# Reading a minibinder's interface with ribosome-recycling factor

The starting design is a 93-residue minibinder that lays a five-stranded sheet against ribosome-recycling factor from Clostridia.

Starting design: GDYELIYKYYYGEDEEKSKEILELAEKILKELPDAKVVEEKPTEKQLPNAKEPVEATVYIIEFKYKGKKYRLILKLDKENKVLLMLNFILLNQ

Target: MKFETAHTKEKMQKSVAAFESNLSTIRASQANAAVVSKVTFEYYGTPTRIVDMASVSVSDAKTLTISPYDRSTLKEMVKAIYASDIGITPTDDGTVIRLIFPQLTEEHRKSLAKQIQKTAEDARVAIRNIRRDANEEIKKAKKDGDMTEDEQKSSEKSVQDLTDTFIKEIDSITAKKEKEIMQI

Modelled complex:
Amino acid sequence: MKFETAHTKEKMQKSVAAFESNLSTIRASQANAAVVSKVTFEYYGTPTRIVDMASVSVSDAKTLTISPYDRSTLKEMVKAIYASDIGITPTDDGTVIRLIFPQLTEEHRKSLAKQIQKTAEDARVAIRNIRRDANEEIKKAKKDGDMTEDEQKSSEKSVQDLTDTFIKEIDSITAKKEKEIMQI
Amino acid sequence: GDYELIYKYYYGEDEEKSKEILELAEKILKELPDAKVVEEKPTEKQLPNAKEPVEATVYIIEFKYKGKKYRLILKLDKENKVLLMLNFILLNQ
């Protein structure tokens, strides 16, 4: 009986999704609309995302401009941004909100690169641990008589191919994030 | 709970869309037995082309449909033109 890889693949997919979520918390100095994508404010008693009630645009390399569709929401949006963890103090002129992103220093860029590499290595370790657990299941199934030696070899190859696929995906995501940081 | 916005409309001179939204809100209130206006109050809406805000009324409508709860925020001018509509679904009910 050949090892079914669907559950192993699901675990590896979840690990990559967690990795991407962790990388999204590493901020670049480049203006990026995604920075405010999760910020909410209260609109008639309902938590409402800023991006659903405003036009958000990158007006230059360091400036994000937020134009509320309803001017009555401007003060609440400013308050929500100020209270958020984005680390940028909003300014407004009564009509639009501007976020000015700081310029990265070389020291800060090196620190971000180190964080990115640490996060990527932790993700690779998680993928390899999932591979190890799957190979132990395969070894047990062969020992218990539920799998032939040829089926064991084929199953281990399938698990390794999955591992290689997700390691390459982590490497690609990592390289993209590092390029984003270097473009500042 | 968590709210998820599933539909939005903002004022934009689309008379057909405004009429469709109003008709849908009226149908919800008429046809769904649990539908109710939970808040109705005066407000204003500053339009892009206007020197002064227009008078408006905001309605907050709660209803159930196919086992899920919804919250509709509807802002109308004096002529019942839709100035804003947001429809949220309440998750994990």
């Amino acid at each position: 009986m050949k090892f079914e890889t669907a559950h192993t693949k699901e675990k590896m997919q979840k690990s990559v999704a967690a990795f991407e979520s962790n990388l999204s918390t590493i901020r670049a100095s480049q203006a990026n609309a995604a920075v405010v994508s999760k910020v909410t404010f209260e609109y008639y008693g309902t938590p409402t995302r800023i991006v659903d009630m405003a036009s958000v645009s990158v007006s230059d390399a360091k400036t994000l401009t937020i134009s509320p569709y309803d001017r009555s929401t401007l003060k609440e949006m400013v308050k929500a941004i100020y209270a958020s963890d984005i680390g940028i103090t909003p300014t407004d002129d009564g009509t639009v909100i501007r976020l000015i992103f700081p310029q990265l220093t070389e020291e800060h860029r090196k620190s971000l690169a180190k964080q990115i590499q640490k996060t990527a290595e932790d993700a690779r370790v998680a993928i390899r641990n999932i591979r190890r657990d799957a190979n132990e299941e395969i070894k047990k199934a062969k020992k218990d008589g539920d799998m032939t030696e040829d089926e064991q070899k084929s199953s281990e190859k399938s698990v390794q191919d999955l591992t290689d696929t997700f390691i390459k995906e982590i490497d690609s995501i990592t390289a993209k994030k590092e390029k984003e940081i270097m473009q500042i | 709970g968590d709210y998820e916005l599933i539909y939005k409309y903002y004022y934009g001179e689309d008379e057909e869309k405004s009429k469709e939204i109003l008709e849908l809100a009226e149908k919800i209130l008429k046809e769904l037995p649990d539908a109710k206006v939970v808040e109705e109050k005066p407000t204003e809406k500053q339009l892009p082309n206007a020197k002064e805000p227009v008078e408006a009324t905001v309605y907050i409508i709660e209803f159930k449909y196919k086992g899920k709860k919804y919250r509709l925020i509807l802002k109308l001018d004096k002529e019942n033109k839709v100035l804003l509509m947001l429809n949220f679904i309440l998750l994990n009910q």

Residues belong to the binder unless marked as the target's. Lys41, Val58, Ile60 and Ile73 gather around target Tyr44, while Leu84 and Leu86 cover target Tyr43 and Met53. Tyr3 and Phe88 rest on target Thr46, and Lys8 and Lys75 form salt bridges with target Asp52 and Asp70, respectively.

Every structure and outcome here is a prediction, with no measured affinity behind it. Each variant is made from and compared with the parent, the best design so far, and its changes carry forward only if it ranks better.

## Variant 1

Q: Tyr10, on strand 1, hydrogen-bonds to the backbone of target Asp52 and touches target Met53 and Tyr69. What does Tyr10 to Leu do?

A: The variant ranks better and becomes the parent. Leu10 keeps only the contact with target Tyr69. A smaller side chain may fit more easily, though the contacts alone do not explain the gain.

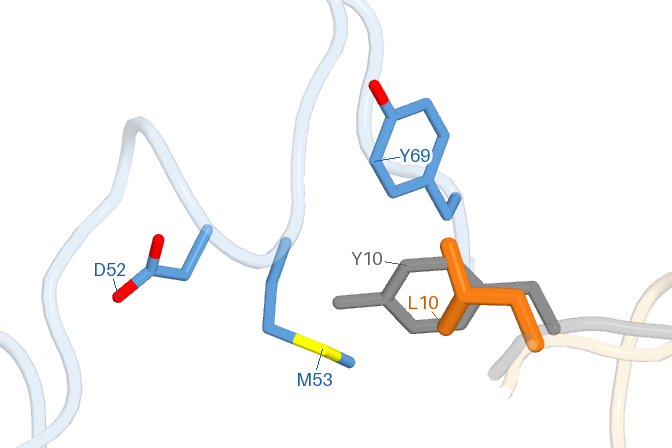
Tyr10 to Leu, with the old side chain gray, the new one orange, and target Asp52, Met53 and Tyr69 blue. Throughout, dashed lines are the polar contacts of just the one model drawn; the text follows the consensus of the predictions, so the two can differ.

## Variant 2

Q: Lys45, on strand 2, grazes target Tyr69 and Asp70; Ile73, on strand 4, lies against target Tyr43 and Tyr44. How do Lys45 to Arg and Ile73 to Asn fare?

A: Computed binding goes down, and the model cannot place the binder reliably. Polar Asn may suit the aromatic rings poorly, but either change could be responsible.

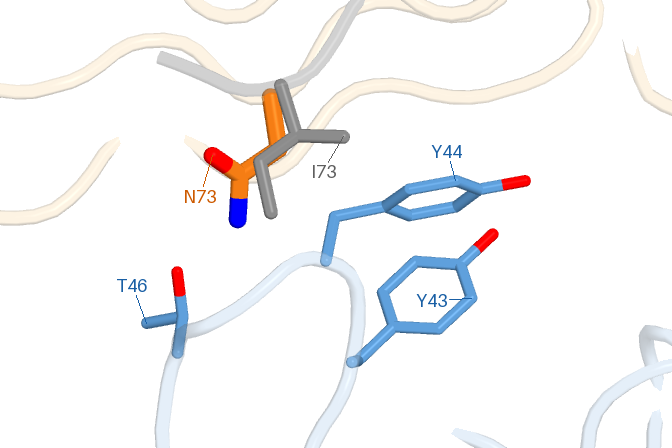
Ile73 to Asn, overlaid on the parent's pose, with target Tyr43, Tyr44 and Thr46.

## Variant 3

Q: Leu10 touches target Tyr69, and Leu86, on strand 5, covers target Tyr43 and Met53. What about Leu10 to Phe with Leu86 to Tyr?

A: This is expected to be a far weaker binder, with no dependable pose. Position 10 has already accommodated a ring, so crowding at 86 seems the likelier cause.

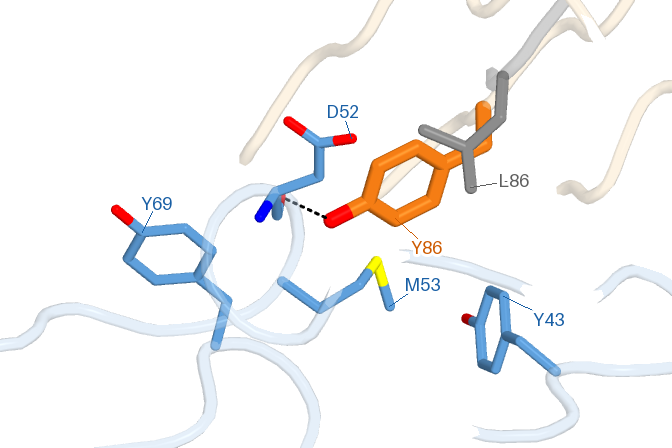
Leu86 to Tyr among target Tyr43, Asp52, Met53 and Tyr69.

## Variant 4

Q: Ile73 meets target Tyr43 and Tyr44, and Leu84, on strand 5, also meets target Tyr43. What follows from Ile73 to Leu and Leu84 to Asn?

A: The variant ranks far worse, and its placement is uncertain. Asn may leave a polar amide unsatisfied in a hydrophobic patch, and the altered branching at 73 could contribute.

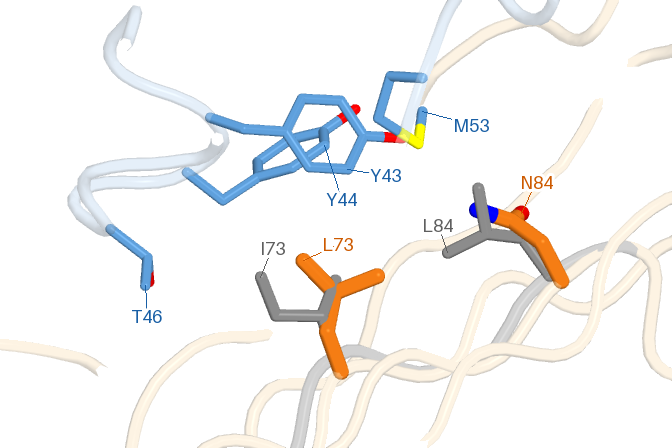
Ile73 to Leu and Leu84 to Asn, overlaid on the parent's pose, with target Tyr43, Tyr44, Thr46 and Met53.

## Variant 5

Q: Thr43, on strand 2, hydrogen-bonds to target Tyr44, and Ile73 touches that ring and target Tyr43. What happens with Thr43 to Met and Ile73 to Val?

A: The pair is predicted to be harmful. Met43 replaces the hydrogen bond with packing, Val73 reaches only target Tyr44, and binder Arg71 stops packing against target Thr46. Either the lost bond or the shorter reach may matter.

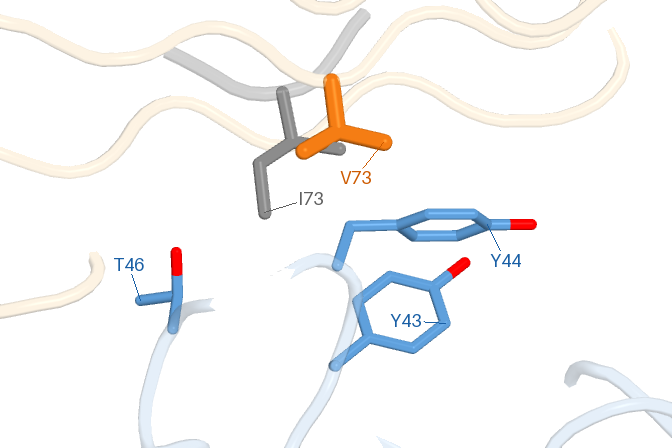
Ile73 to Val beside target Tyr43, Tyr44 and Thr46.

## Variant 6

Q: Lys8, on strand 1, hydrogen-bonds to the backbone of target Asp52, while Lys45 only brushes target Tyr69 and Asp70. What do Lys8 to Arg and Lys45 to Phe do?

A: Computed binding goes up sharply, making this the parent. Arg8 keeps the backbone bond, and Phe45 lies against target Asp70. In the adjoining loop, Gln46 gains hydrogen bonds through its backbone to target Asp70 and Arg71, and Pro48 meets target Tyr69. Phe45 may help seat that loop, although neither change is tested alone.

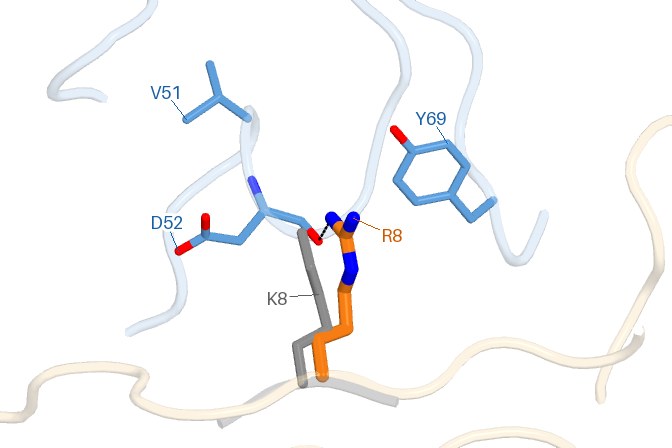
Lys8 to Arg near target Val51, Asp52 and Tyr69.

## Variant 7

Q: Leu84 now contacts target Tyr43 and Met53. How does Leu84 to Tyr compare?

A: By the model, it is far less likely to bind. Tyr84 touches target Met53 and Tyr69 and hydrogen-bonds to the backbone of target Asp52, while Arg8 loses its bond there. Gln46 trades its new backbone bonds for a different bond to target Arg71. The larger ring probably displaces its neighbours.

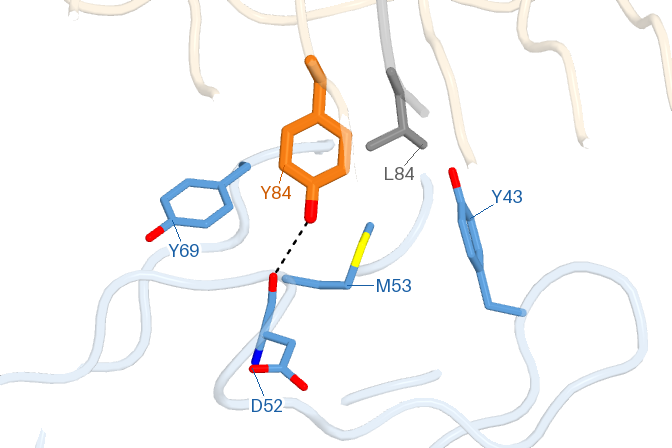
Leu84 to Tyr with target Tyr43, Asp52, Met53 and Tyr69.

## Variant 8

Q: Phe45 rests on target Asp70, and Leu86 on target Tyr43 and Met53. Where do Phe45 to Arg and Leu86 to Lys lead?

A: The result ranks far worse and has no trustworthy pose. Burying a charge at 86 is plausibly costly, as is losing the ring at 45.

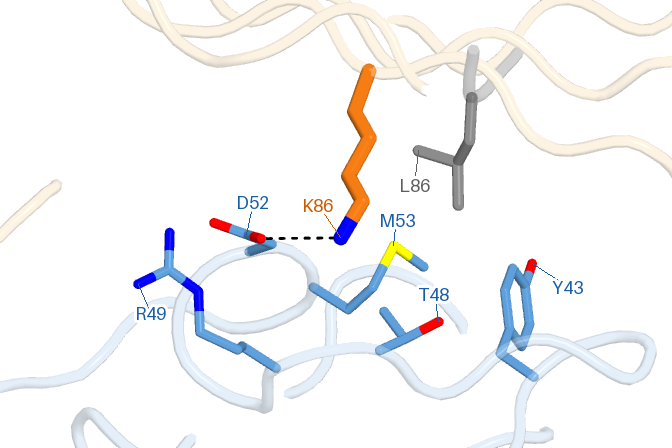
Leu86 to Lys amid target Tyr43, Thr48, Arg49, Asp52 and Met53.

## Variant 9

Q: Tyr3, on strand 1, covers target Thr46 and Pro47, and loop residue Leu47 skims target Arg71. What comes of Tyr3 to Ile and Leu47 to Lys?

A: They are predicted to be very harmful, leaving the pose unresolved. Ile may cover less surface than the ring, and Lys may be repelled by target Arg71.

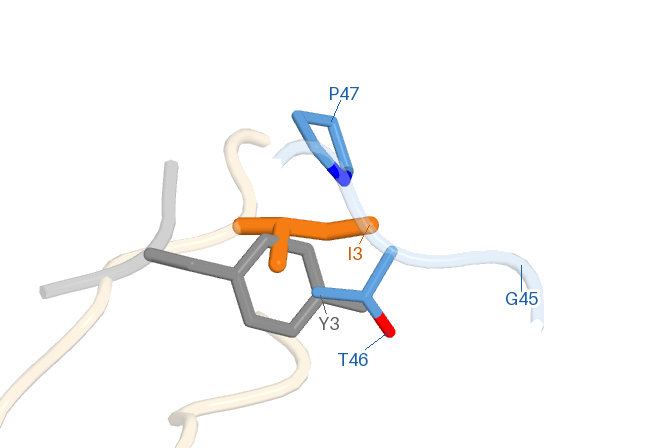
Tyr3 to Ile beside target Gly45, Thr46 and Pro47.

## Variant 10

Q: Val58, on strand 3, touches target Tyr44. What is the effect of Val58 to Asp?

A: It is predicted to be harmless but no better, so the parent stays. Asp58 still touches that ring and hydrogen-bonds to target Tyr43 and Tyr44, but sits near negatively charged target Asp70. With nearby contacts also shifting, gains and costs may cancel.

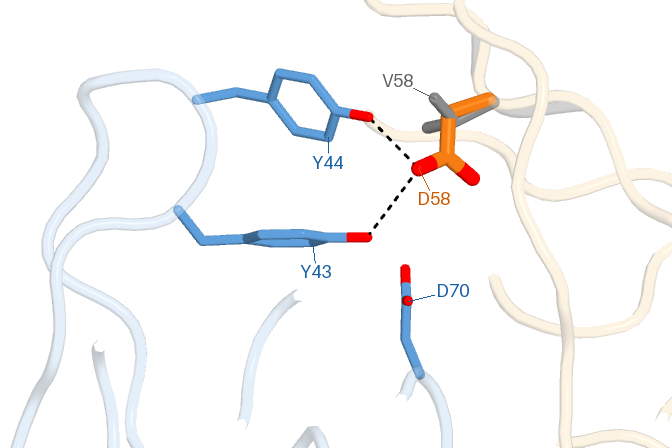
Val58 to Asp, with the parent overlaid on the new pose, near target Tyr43, Tyr44 and Asp70.

## Variant 11

Q: Ile60, on strand 3, and Lys75, on strand 4, lean on target Tyr44. Lys75 also hydrogen-bonds to it and forms a salt bridge with target Asp70. How do Ile60 to Val and Lys75 to Thr fare?

A: The variant is expected to be a stronger binder and becomes the parent. Val60 still meets target Tyr44, now joined by Glu39, while Thr75 hardly reaches target Tyr43. Thr43 switches its hydrogen bond to target Asp70, and Arg8 settles against target Asp52, though Gln46 loses its backbone bonds to target Asp70 and Arg71. The shorter side chains may permit a repacking that outweighs the lost bridge.

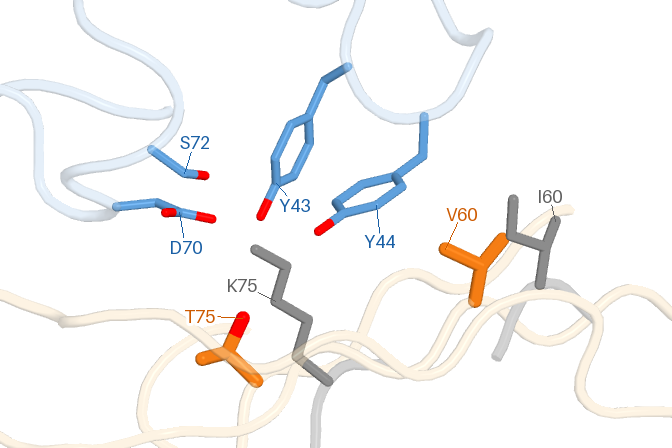
Lys75 to Thr and Ile60 to Val with target Tyr43, Tyr44, Asp70 and Ser72.

## Variant 12

Q: Binder Arg71, on strand 4, hydrogen-bonds to target Thr46, and Leu84 touches target Met53. What about Arg71 to Glu with Leu84 to Glu?

A: Computed binding falls steeply, and no reliable pose emerges. A carboxylate against target Met53 is a likely burden, though the change at 71 may share the blame.

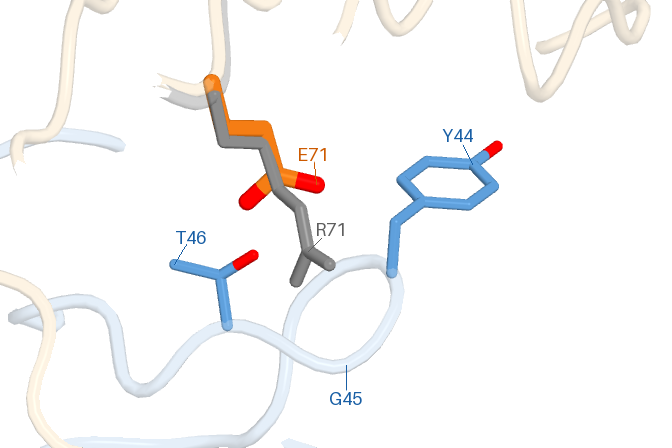
Binder Arg71 to Glu, overlaid on the parent's pose, with target Tyr44, Gly45 and Thr46.

## Variant 13

Q: Leu5, on strand 1, touches target Asp52. Glu44, on strand 2, holds target Arg71 through backbone pairing, packing and a salt bridge. What do Leu5 to Phe and Glu44 to Asp do?

A: The ranking is about the same. Phe5 only grazes target Arg49 and Asp52, and Asp44 keeps the backbone bond and packing without the bridge. That bridge may therefore be dispensable.

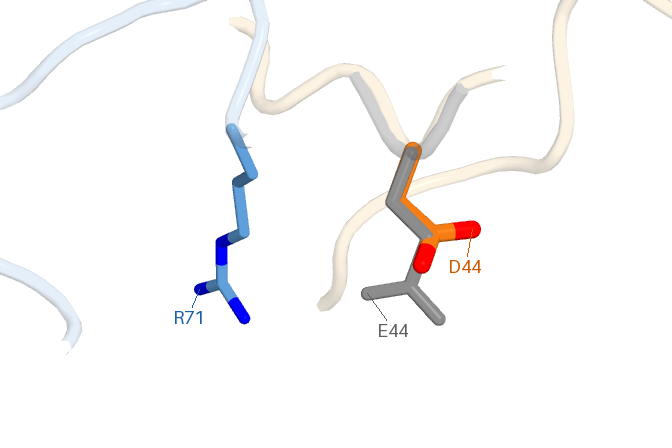
Glu44 to Asp beside target Arg71.

## Variant 14

Q: On strand 2, Glu39 meets target Tyr44, and Phe45 spans target Tyr69 and Asp70. What happens with Glu39 to Phe and Phe45 to Met?

A: Computed binding holds roughly level. Each new side chain keeps the old partners, suggesting that nonpolar bulk can serve at 45 without a ring.

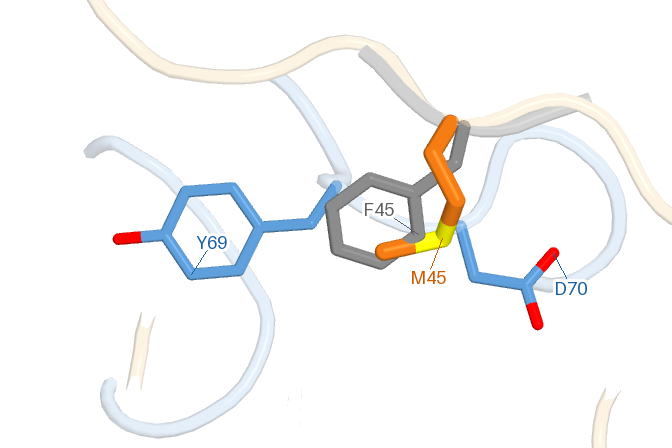
Phe45 to Met with target Tyr69 and Asp70.

## Variant 15

Q: Lys41, on strand 2, lies along target Tyr44, and Phe88, on strand 5, covers target Thr46 and Thr48. How do Lys41 to Arg and Phe88 to Tyr compare?

A: They are predicted to be harmless, with no clear gain. Arg41 keeps its partner, while Tyr88 touches target Thr46 and hydrogen-bonds to target Thr48. These conservative changes probably preserve the fit.

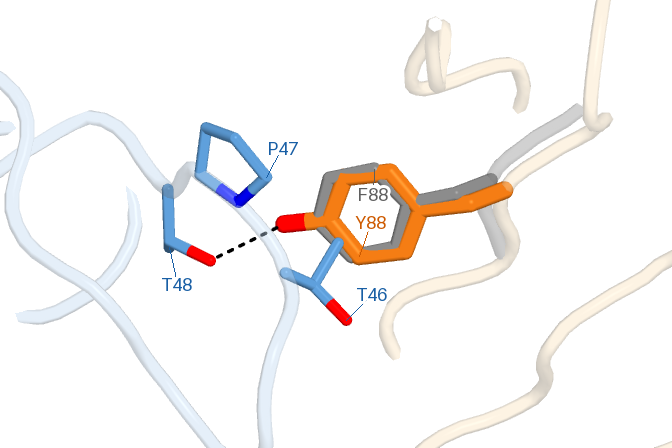
Phe88 to Tyr near target Thr46, Pro47 and Thr48.

## Variant 16

Q: Phe45 contacts target Tyr69 and Asp70, and Pro48 shares that tyrosine. What follows from Phe45 to Asp and Pro48 to Glu?

A: The model finds binding far less likely and settles on no convincing pose. Added negative charge near target Asp52 and Asp70 may be repelled, and losing proline may loosen the loop.

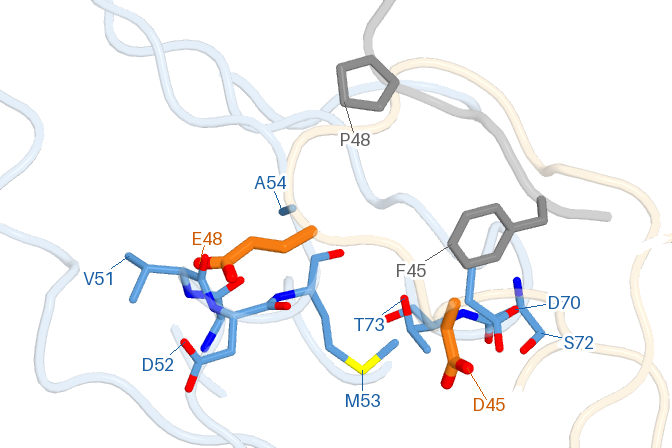
Phe45 to Asp and Pro48 to Glu, overlaid on the parent's pose, with target residues including Asp52, Met53, Asp70 and Ser72.

## Variant 17

Q: Phe88 still lies over target Thr46 and Thr48. What does Phe88 to Tyr do alone?

A: It ranks about level with the parent. Tyr88 again touches target Thr46 and bonds to target Thr48, and Arg8 gains a salt bridge with target Asp52. These polar contacts may merely repay the cost of shedding water.

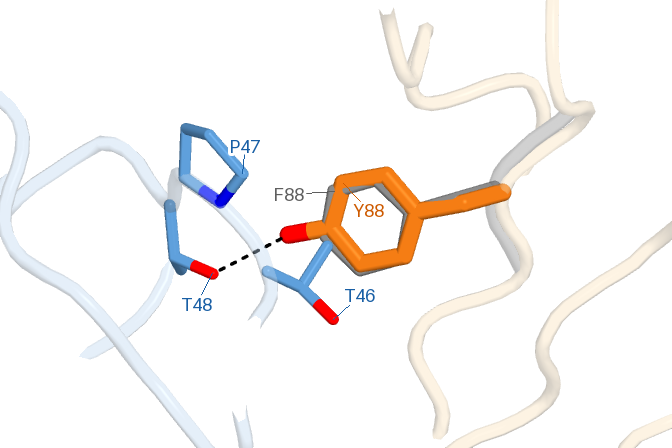
Phe88 to Tyr with target Thr46, Pro47 and Thr48.

## Variant 18

Q: Phe45 sits on target Tyr69 and Asp70, and loop residue Pro53 on target Arg71. What comes of Phe45 to Lys and Pro53 to Ser?

A: A much weaker binder is expected. Lys45 touches target Asp70, forms a salt bridge with it, and hydrogen-bonds to target Tyr44 and Ser72. Ser53 makes no lasting contact, and Arg8, Glu39 and Thr43 lose contacts while Gln46 and Ile73 gain some. The new polar bonds apparently cannot replace the nonpolar packing.

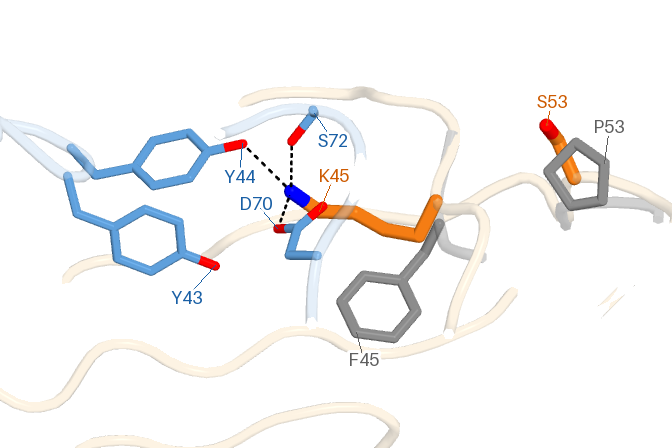
Phe45 to Lys and Pro53 to Ser, with the parent overlaid on the new pose, near target Tyr43, Tyr44, Asp70 and Ser72.

## What the target wants

The best design is variant 11, which ranks far better than the start. It carries Lys8 to Arg, Tyr10 to Leu, Lys45 to Phe, Ile60 to Val and Lys75 to Thr.

Final design: GDYELIYRYLYGEDEEKSKEILELAEKILKELPDAKVVEEKPTEFQLPNAKEPVEATVYVIEFKYKGKKYRLILTLDKENKVLLMLNFILLNQ

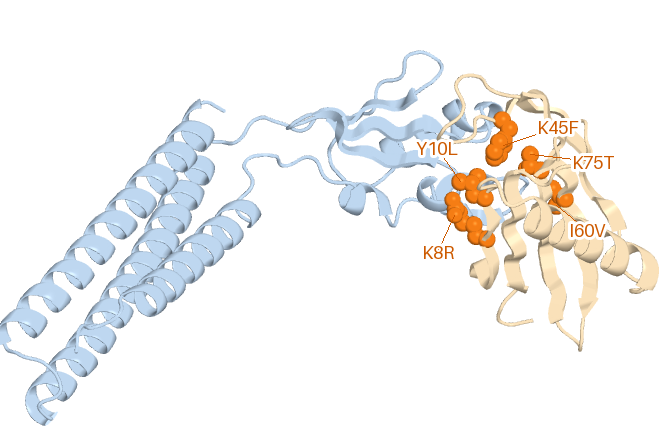
The final complex, with the target pale blue, the binder pale orange, and side chains that differ from the start as orange spheres.

The predictions favor medium-sized aliphatic side chains over target Tyr43, Met53 and Tyr69: Ile at 73 and Leu at 10, 84 and 86. They favor Phe or Met at 45 against target Tyr69 and Asp70, Arg8 at target Asp52, and the compact pair Val60 and Thr75, although these preferences come from combined changes. The best design also keeps Tyr3, binder Arg71 and a ring at 88 against target Thr46, and prolines at 48 and 53 against target Tyr69 and Arg71.

Positions 5, 39, 41, 44, 58 and 88 tolerate the replacements tried. The predictions disfavor Tyr at 84 and, on the evidence of paired changes, polar or charged side chains at 84 and 86, shorter ones at 73, and charge at 45. Above all, they give little reward for extra hydrogen bonds or salt bridges that come at the expense of the central nonpolar fit.